A minibinder at the surface of GldH

The target is the gliding motility lipoprotein GldH from a Flavobacteriales bacterium, or possibly one domain of it: MLKSFLVAVILIAFQSVYGQSTEDWITHFTNDDIRISVRRSDCHYPEKGVHNAYLLFRLENLTDSHLSVAYDLQRAYNGKASNPDTNGFSFELEPGEEIASDCDHLQDGLHLFIKMLEPKGKSILSGFELIDLTINGKNIAR

The starting design is a minibinder of 73 residues: DKDRIIDVAFKDSDSGDIEVYPTDDPNTLIVTSDGKTTTAKLDPDEKISDNTLFFTYIDKDGKERRLQVHRIN

Co-folded model of the target and the binder:
Amino acid sequence: MLKSFLVAVILIAFQSVYGQSTEDWITHFTNDDIRISVRRSDCHYPEKGVHNAYLLFRLENLTDSHLSVAYDLQRAYNGKASNPDTNGFSFELEPGEEIASDCDHLQDGLHLFIKMLEPKGKSILSGFELIDLTINGKNIAR
Amino acid sequence: DKDRIIDVAFKDSDSGDIEVYPTDDPNTLIVTSDGKTTTAKLDPDEKISDNTLFFTYIDKDGKERRLQVHRIN
Repeated sequence: MLKSFLVAVILIAFQSVYGQSTEDWITHFTNDDIRISVRRSDCHYPEKGVHNAYLLFRLENLTDSHLSVAYDLQRAYNGKASNPDTNGFSFELEPGEEIASDCDHLQDGLHLFIKMLEPKGKSILSGFELIDLTINGKNIAR
Repeated sequence: DKDRIIDVAFKDSDSGDIEVYPTDDPNTLIVTSDGKTTTAKLDPDEKISDNTLFFTYIDKDGKERRLQVHRIN
């Protein structure tokens, strides 16, 4: 079975041990104006020896007008709040525009570190919230 | 404001206990390893994001060590 062994060896040599793994988008918040979605993505950067899970965010302007979006991104690791003193983000979305982080572009306010996949770290994201969500300068009751 | 360190690991196969502390300079960390305390400097060309960064220090044997650092800025 030399051909079968050679094929297996070639597949191992050309397959990334750490292929990207991305879950589907899950709606976190939506109203008439905006949809905010999240998903886990396992991001691998083999040239840097980095293998991390990230929580990725997507913002969608559901209107035919310009939308200004702002929030503070709160988070907890290992059950403990881990927030800096200033933690606000803002985004400007054209009509119908969506913006999202992905593994190749981790945008500020549109991602959170979940955990190290390899090497194993000591921390895991245990919770997050968008605080003071504001659309066009108006706080959104949630 | 000092950054908060969420997690840290060595990039290479070498490992050991490591303690990392922020300073008033976001480009500098204090590292304690093998009973020696020194500074680590940010490698600005290697970052993955503003929250996943790499720092370099010189260990007690004069060898360059590289750290993956997760922090909130």

The site consists mostly of strands and loops. The target offers hydrophobic surface at Val50, Tyr77, Phe113 and Met116, positive charge at Lys48 and Arg75, negative charge at Asp85 and Asp108, and a loop running through Gly121, Lys122 and Ser123. All structures and changes in binding described here are computed predictions, not measurements.

Each mutant is made from the best design so far, the incumbent, and compared with it. Changed residues always belong to the binder, and the partners they touch belong to the target.

The first mutant combines Asp7→Pro, Ala9→Val and Glu46→Asp. In the binder's first strand, Asp7 hydrogen-bonds to the backbone of target Lys122 and Ser123, and Ala9 rests on Met116. Glu46, in a loop, forms a salt bridge with Lys48. The predicted interface is far worse than the incumbent's. No reliable pose emerges. Proline lacks both a carboxylate and an amide hydrogen and fits strands poorly, which makes it the likeliest cause.

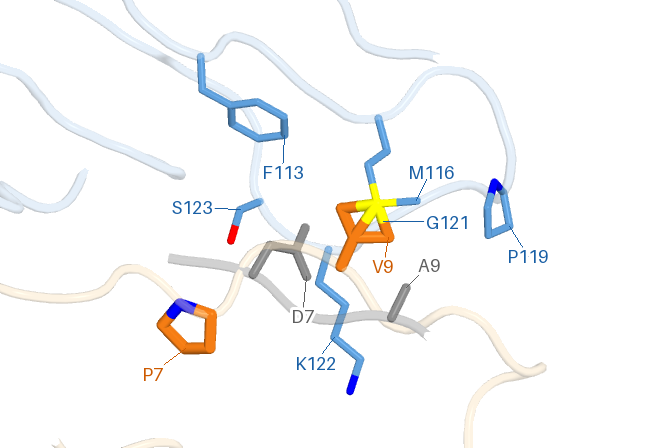
Asp7→Pro and Ala9→Val near Met116, Lys122 and Ser123, with old side chains gray, new ones orange and target residues blue. The close-ups each come from a single predicted structure, whose polar contacts are dashed; the text follows the consensus of the predictions, so the two can differ.

Asp7→Glu and Glu46→Ser alter the same backbone contact and the same salt bridge. Predicted affinity is severely compromised. Glu7 keeps the hydrogen bonds but trades packing on Lys122 for Met116, while Ser46 only grazes Lys48. The lost charge pair may be responsible, as may the extra length at position 7.

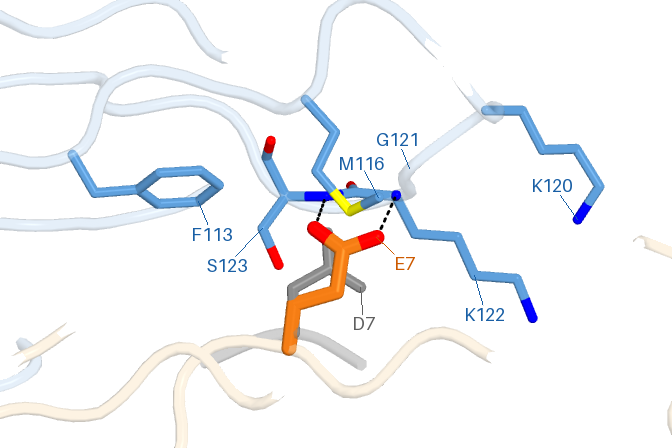
Asp7→Glu beside Met116, Gly121, Lys122 and Ser123.

Lys11→Val replaces a loop residue that lies against the target's Lys48. After this change, the binder is expected to bind much more tightly, and the mutant becomes the incumbent. Val11 only brushes Lys48 and Gly49, and binder Gln68 gains contact with Met116. Since valine contributes so little contact, the benefit probably comes from removing a positive charge next to another.

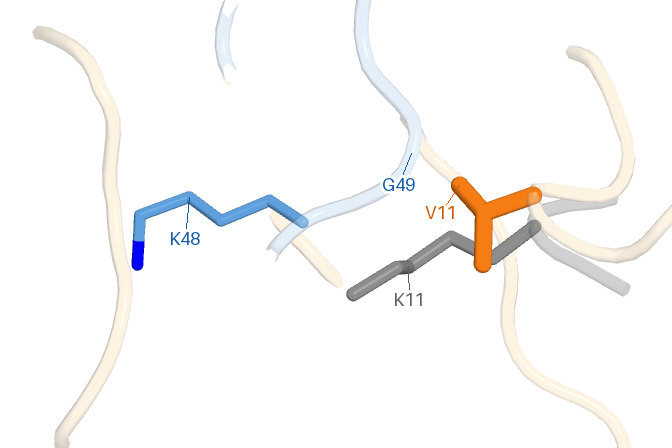
Lys11→Val beside Lys48 and Gly49.

Asp7→Tyr and Asn73→Tyr put aromatic rings in place of the aspartate at the target's 121–123 loop and a terminal residue that skims Pro84. Modelled binding deteriorates sharply. The binder has no dependable placement, perhaps because a bulky ring cannot fit where Asp7 sits.

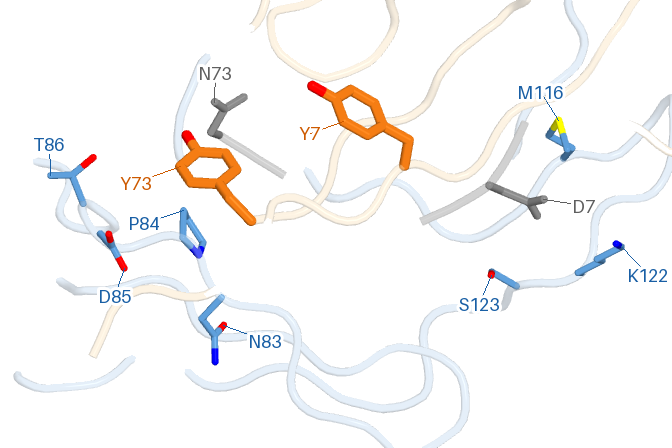
Asp7→Tyr and Asn73→Tyr, laid onto the earlier pose, with Pro84, Lys122 and Ser123.

The next mutant carries Arg4→Tyr, Glu46→Val and Phe54→Tyr. Arg4, in the first strand, leans on target Ser82, Glu46 pairs with Lys48, and Phe54, in the fifth strand, covers Lys48 and Val50. If these changes were made, binding would be expected to suffer badly. Tyr54 keeps its packing and adds a hydrogen bond to the Lys48 backbone, but Tyr4 finds no lasting partner and Val46 cannot form a salt bridge. The losses seem to outweigh the new bond.

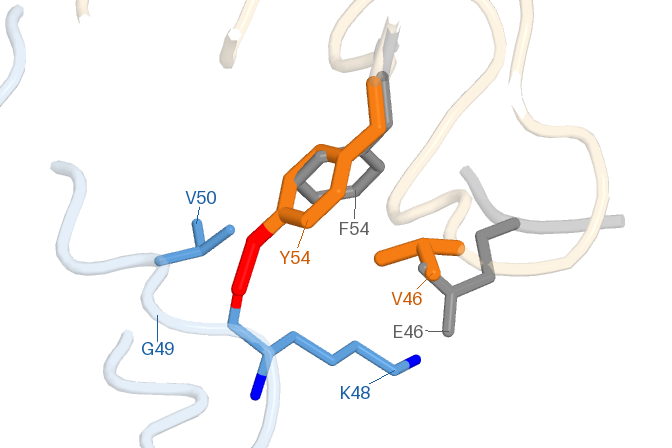
Phe54→Tyr and Glu46→Val around Lys48, Gly49 and Val50.

Lys2→His changes a loop residue in marginal contact with target Pro84 and Asp85. The predicted interface is about equal to the incumbent's, and the change is not kept. His2 makes no persistent contact and binder Ile72 leaves Asn83, suggesting that this edge contributes little.

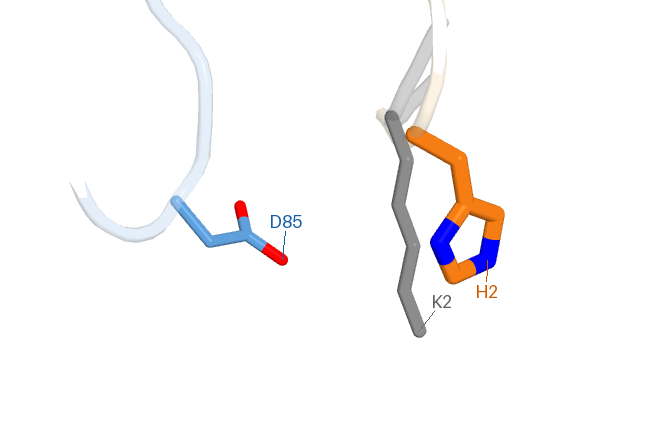
Lys2→His near Asp85.

Ile6→Tyr, Glu46→Asp and Ile48→Leu come together. Ile6, in the first strand, sits on target Tyr77 and Phe113 and makes a backbone hydrogen bond to Ser123. Glu46 pairs with Lys48, and the loop residue Ile48 nestles against Tyr45, Lys48 and Val50. Predicted affinity falls steeply. Asp46 and Leu48 preserve their contacts, whereas Tyr6 holds none, and binder Arg4 and Ile72 slip off Ser82. Gains near His111 and Asp108 do not make up for this, and the ring at position 6 is the main suspect.

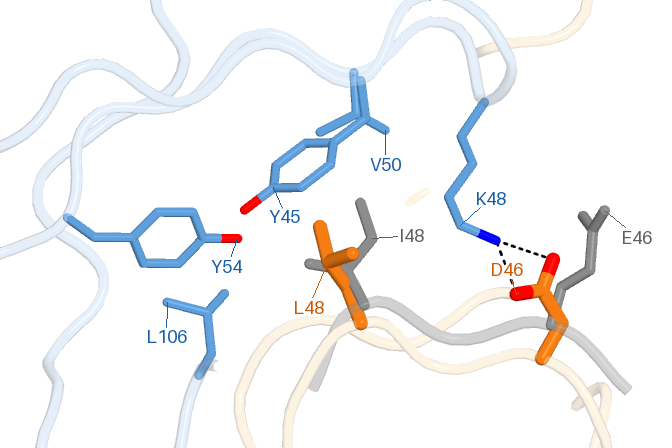
Ile48→Leu and Glu46→Asp with Tyr45, Lys48 and Val50.

Ile6→Ser and Asp7→Gly shrink the two neighbours that engage the target's aromatic pair and its 121–123 loop. The binder is then predicted to bind far more loosely. No credible pose remains, plausibly because hydrophobic packing and a carboxylate vanish together while glycine loosens the strand.

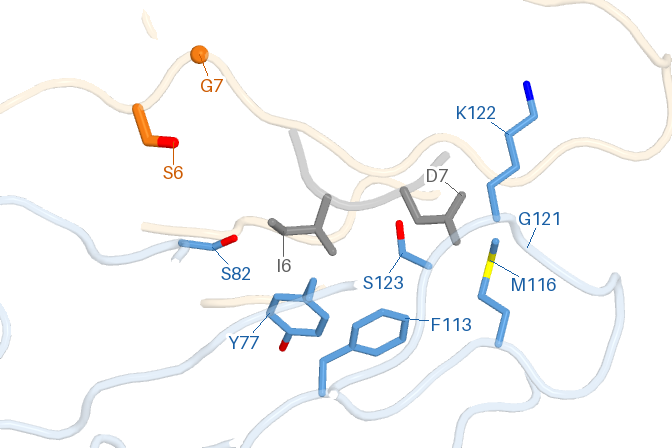
Asp7→Gly and Ile6→Ser, laid onto the earlier pose, with Tyr77, Phe113 and Ser123.

Arg4→Leu and Glu46→Arg replace the partners of target Ser82 and Lys48. Computed binding declines markedly. Leu4 spreads over Ser82, Asn83 and Pro84 as binder Ile72 loses the first two, and Arg46 hardly reaches Glu47 and Lys48. Turning a salt bridge into a meeting of positive charges probably accounts for much of the loss.

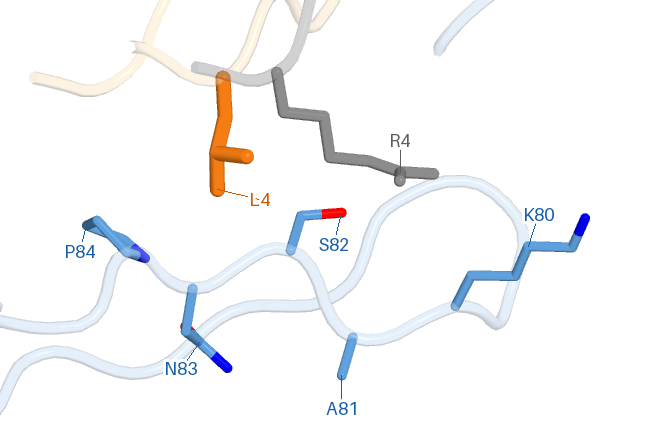
Arg4→Leu against Ser82, Asn83 and Pro84.

Ile6→Leu and Phe54→Tyr are conservative changes, one facing target Tyr77 and Phe113, the other Lys48 and Val50. With both, predicted binding would be greatly compromised. Each residue keeps its partners, and Tyr54 again bonds to the Lys48 backbone. Binder Asp7 loses packing on Lys122 and Ile72 on Arg75, but the contacts do not readily explain so large an effect.

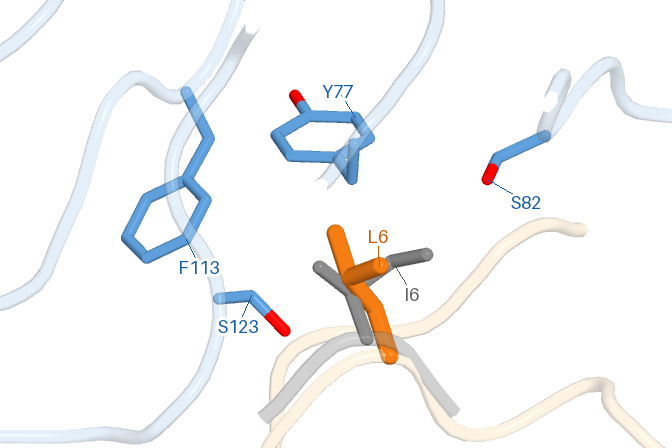
Ile6→Leu with Tyr77, Phe113 and Ser123.

Phe10→Asn and His70→Ile alter a first-strand residue that grazes target Pro119 and a sixth-strand residue lying on Phe113 and Met116. The modelled interface is roughly as good as before, so the incumbent stays. Both new residues reproduce the old contacts, which suggests some freedom at these positions.

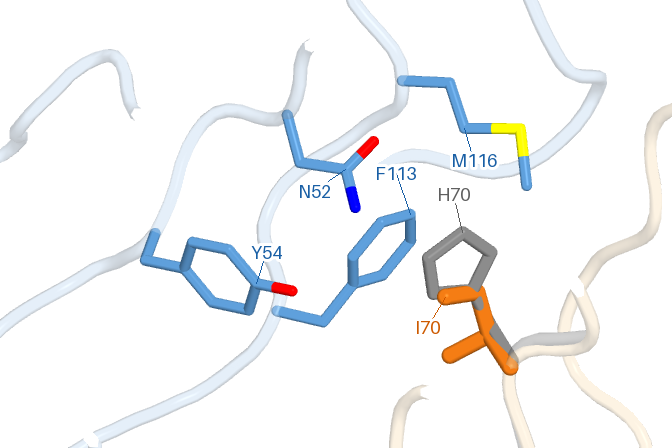
His70→Ile beside Phe113 and Met116.

Asp50→Ser is paired with Ile72→Val. Asp50, in a loop, lies close to the like-charged target Asp108, and Ile72, in the sixth strand, touches Arg75, Ser82, Asn83 and Pro84. Predicted affinity improves, and both changes are carried forward. Ser50 hydrogen-bonds to Asp108, binder Ser49 bonds to His111, and Val72 retains only Arg75 and Pro84. Exchanging repulsion for a hydrogen bond is the likelier source of the gain, though neither change is tested alone.

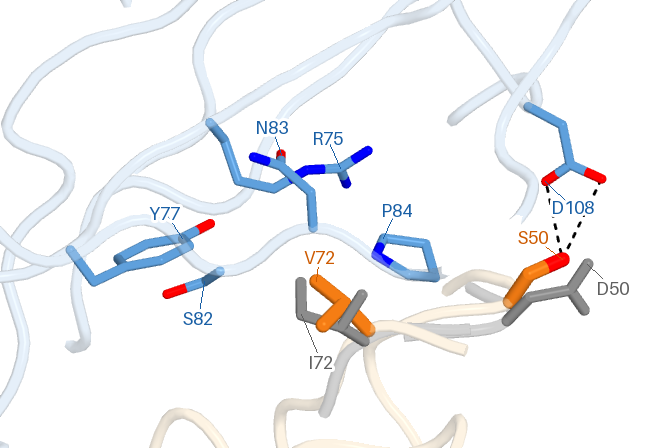
Ile72→Val and Asp50→Ser with Arg75, Pro84 and Asp108.

Glu46→Asp, Asn51→Glu and His70→Asn follow. Glu46 pairs with target Lys48, the loop residue Asn51 scarcely meets His111, and His70 lies on Phe113 and Met116. After these changes, the binder is expected to bind more tightly, and all three enter the incumbent. Asp46 keeps the salt bridge, and Asn70 gives up Met116 but stays on Phe113 and hydrogen-bonds to Asn52. Glu51 forms a salt bridge with Arg75, lies along His111 and Leu112, and bonds to the Phe113 backbone. These added polar links probably help, but their shares cannot be separated.

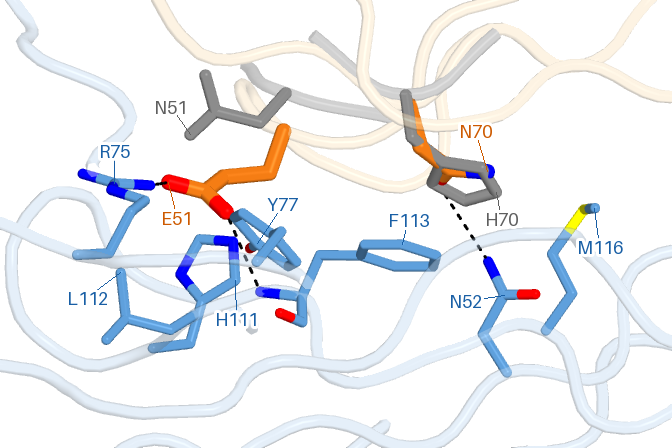
His70→Asn and Asn51→Glu with Asn52, Arg75, His111 and Phe113.

Arg4→Gln, Ala9→Leu and Ser50→Glu affect the contact with target Ser82, the packing on Met116 and Pro119, and the hydrogen bond to Asp108, respectively. Predicted binding worsens greatly. Gln4 makes only glancing contacts, Leu9 keeps Pro119 alone, and binder Ile6 loses its backbone bond to Ser123. Glu50 puts negative charge back beside Asp108. Both that repulsion and crowding of the first strand may contribute.

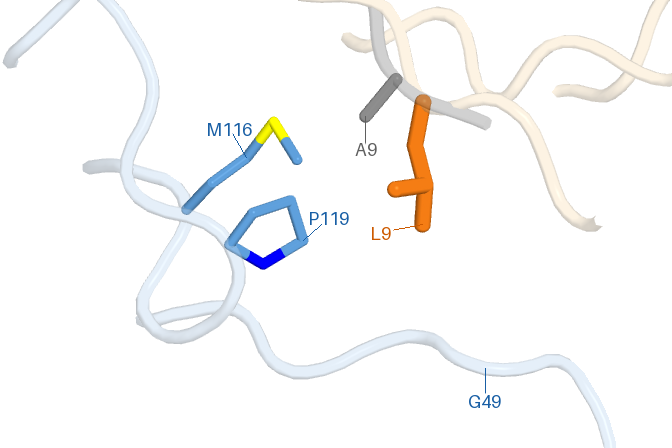
Ala9→Leu near Met116 and Pro119.

Asp1→Glu, Arg4→Lys and Glu51→Asp all conserve charge. Asp1 lies near target Asp85, Arg4 touches Ser82, and Glu51 spans Arg75 and residues 111–113. Were these changes made, modelled binding would be much weaker. Glu1 and Lys4 make no stable contact, and Asp51 keeps its salt bridge and hydrogen bond but loses Leu112. Shape and reach may matter as well as charge, although these small losses only partly explain the result.

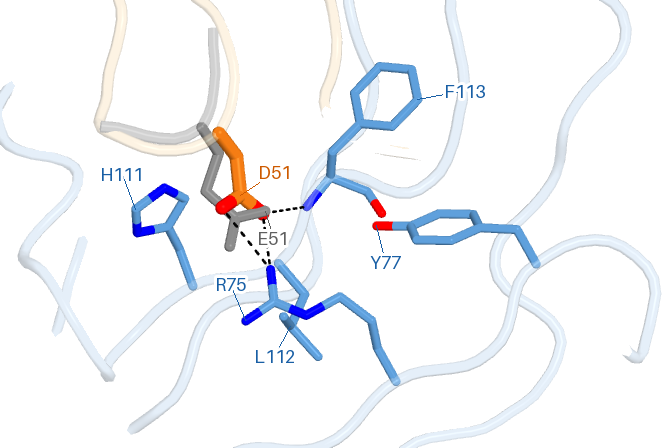
Glu51→Asp with Arg75, His111, Leu112 and Phe113.

Asp7→Glu returns with Ile48→Lys. Asp7 now packs on target Phe113, Met116, Gly121 and Lys122, while Ile48 touches Tyr45, Lys48, Val50 and Tyr54. The predicted interface is far poorer than the incumbent's. Glu7 adds a hydrogen bond to Ser123 but again loses packing on Lys122, and the binder's new lysine retains only Tyr45. A positive charge seems ill suited to a largely hydrophobic patch bordered by the target's own lysine.

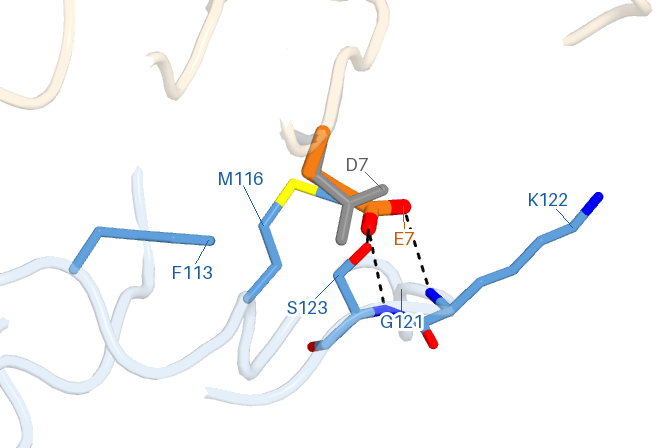
Asp7→Glu among Phe113, Met116, Gly121, Lys122 and Ser123.

Ile6→Phe and Ala9→Ile enlarge the residues on target Tyr77 and Phe113 and on Met116 and Pro119. Computed affinity is heavily reduced. The binder shifts, and neither new side chain keeps a regular contact, as though the first strand were now too bulky to lie against the target.

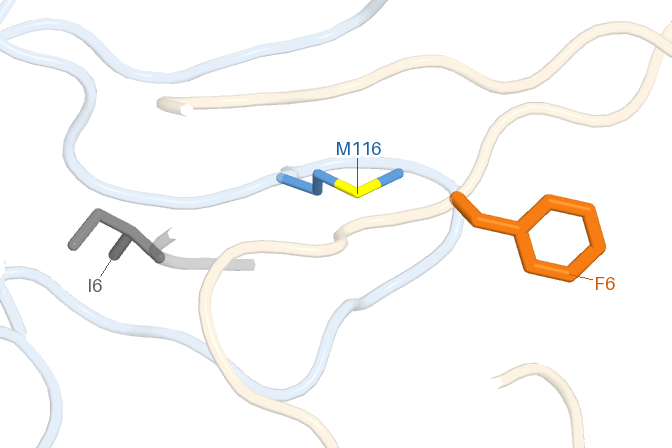
Ile6→Phe with Met116, the old binder laid onto the new pose.

Asp7→Met and Phe54→Tyr replace the residue bonded to the target's 121–123 loop and the ring over Lys48 and Val50. The binder is predicted to hold on far more weakly. Tyr54 makes its usual backbone bond, but the pose moves, Met7 has no lasting partner, and binder Ile6 loses Tyr77, Phe113 and Ser123. Asp7 may therefore help to seat the whole strand.

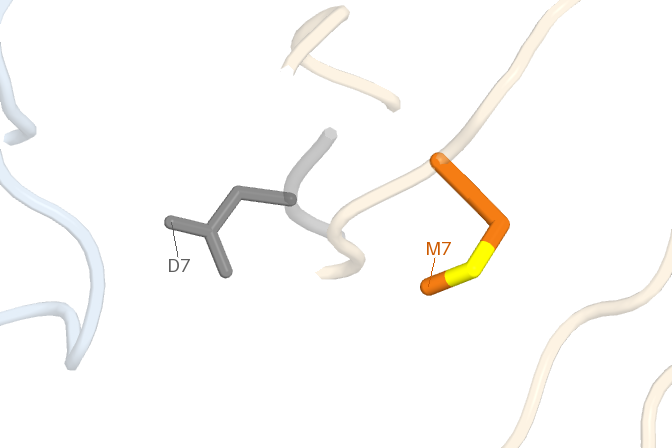
Asp7→Met, with the old binder laid onto the new pose and no target residue near enough to draw.

The best design carries Lys11→Val, Glu46→Asp, Asp50→Ser, Asn51→Glu, His70→Asn and Ile72→Val. Its interface is confidently modelled and is predicted to be far better than the starting one. Its sequence is: DKDRIIDVAFVDSDSGDIEVYPTDDPNTLIVTSDGKTTTAKLDPDDKISSETLFFTYIDKDGKERRLQVNRVN

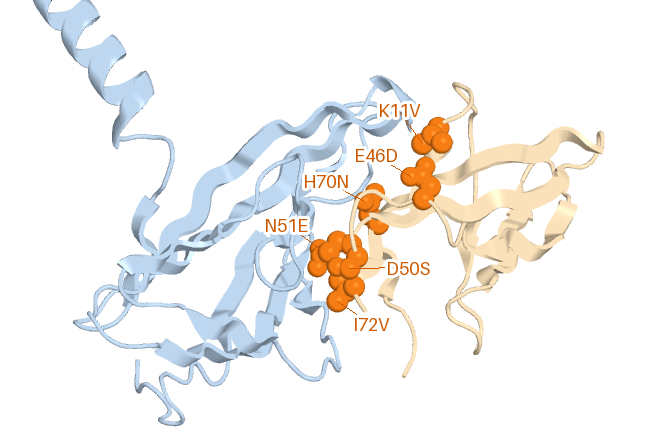
The final complex, with the target pale blue, the binder pale orange and the changed side chains as orange spheres.

The predictions favor a binder whose first strand fits closely, with Ile6 on target Tyr77 and Phe113, Asp7 bonded to the backbone of Lys122 and Ser123, and a small Ala9 against Met116. Every mutant that alters these three, or Arg4, fares far worse, although each contains more than one change. Around the target's Lys48 and Val50, the preference is for an acid at binder position 46, hydrophobic Ile48 and Phe54, and a neutral residue at 11, which gives the only gain traced to a single change. Nearby, the predictions favor serine at 50 facing Asp108 and glutamate at 51 reaching Arg75, while positions 2, 10 and 70 appear more permissive. They argue against positive charge near the target's Lys48, negative charge near Asp108, tyrosine at binder position 54 despite its extra hydrogen bond, and added bulk, proline or glycine at the first strand's main contacts.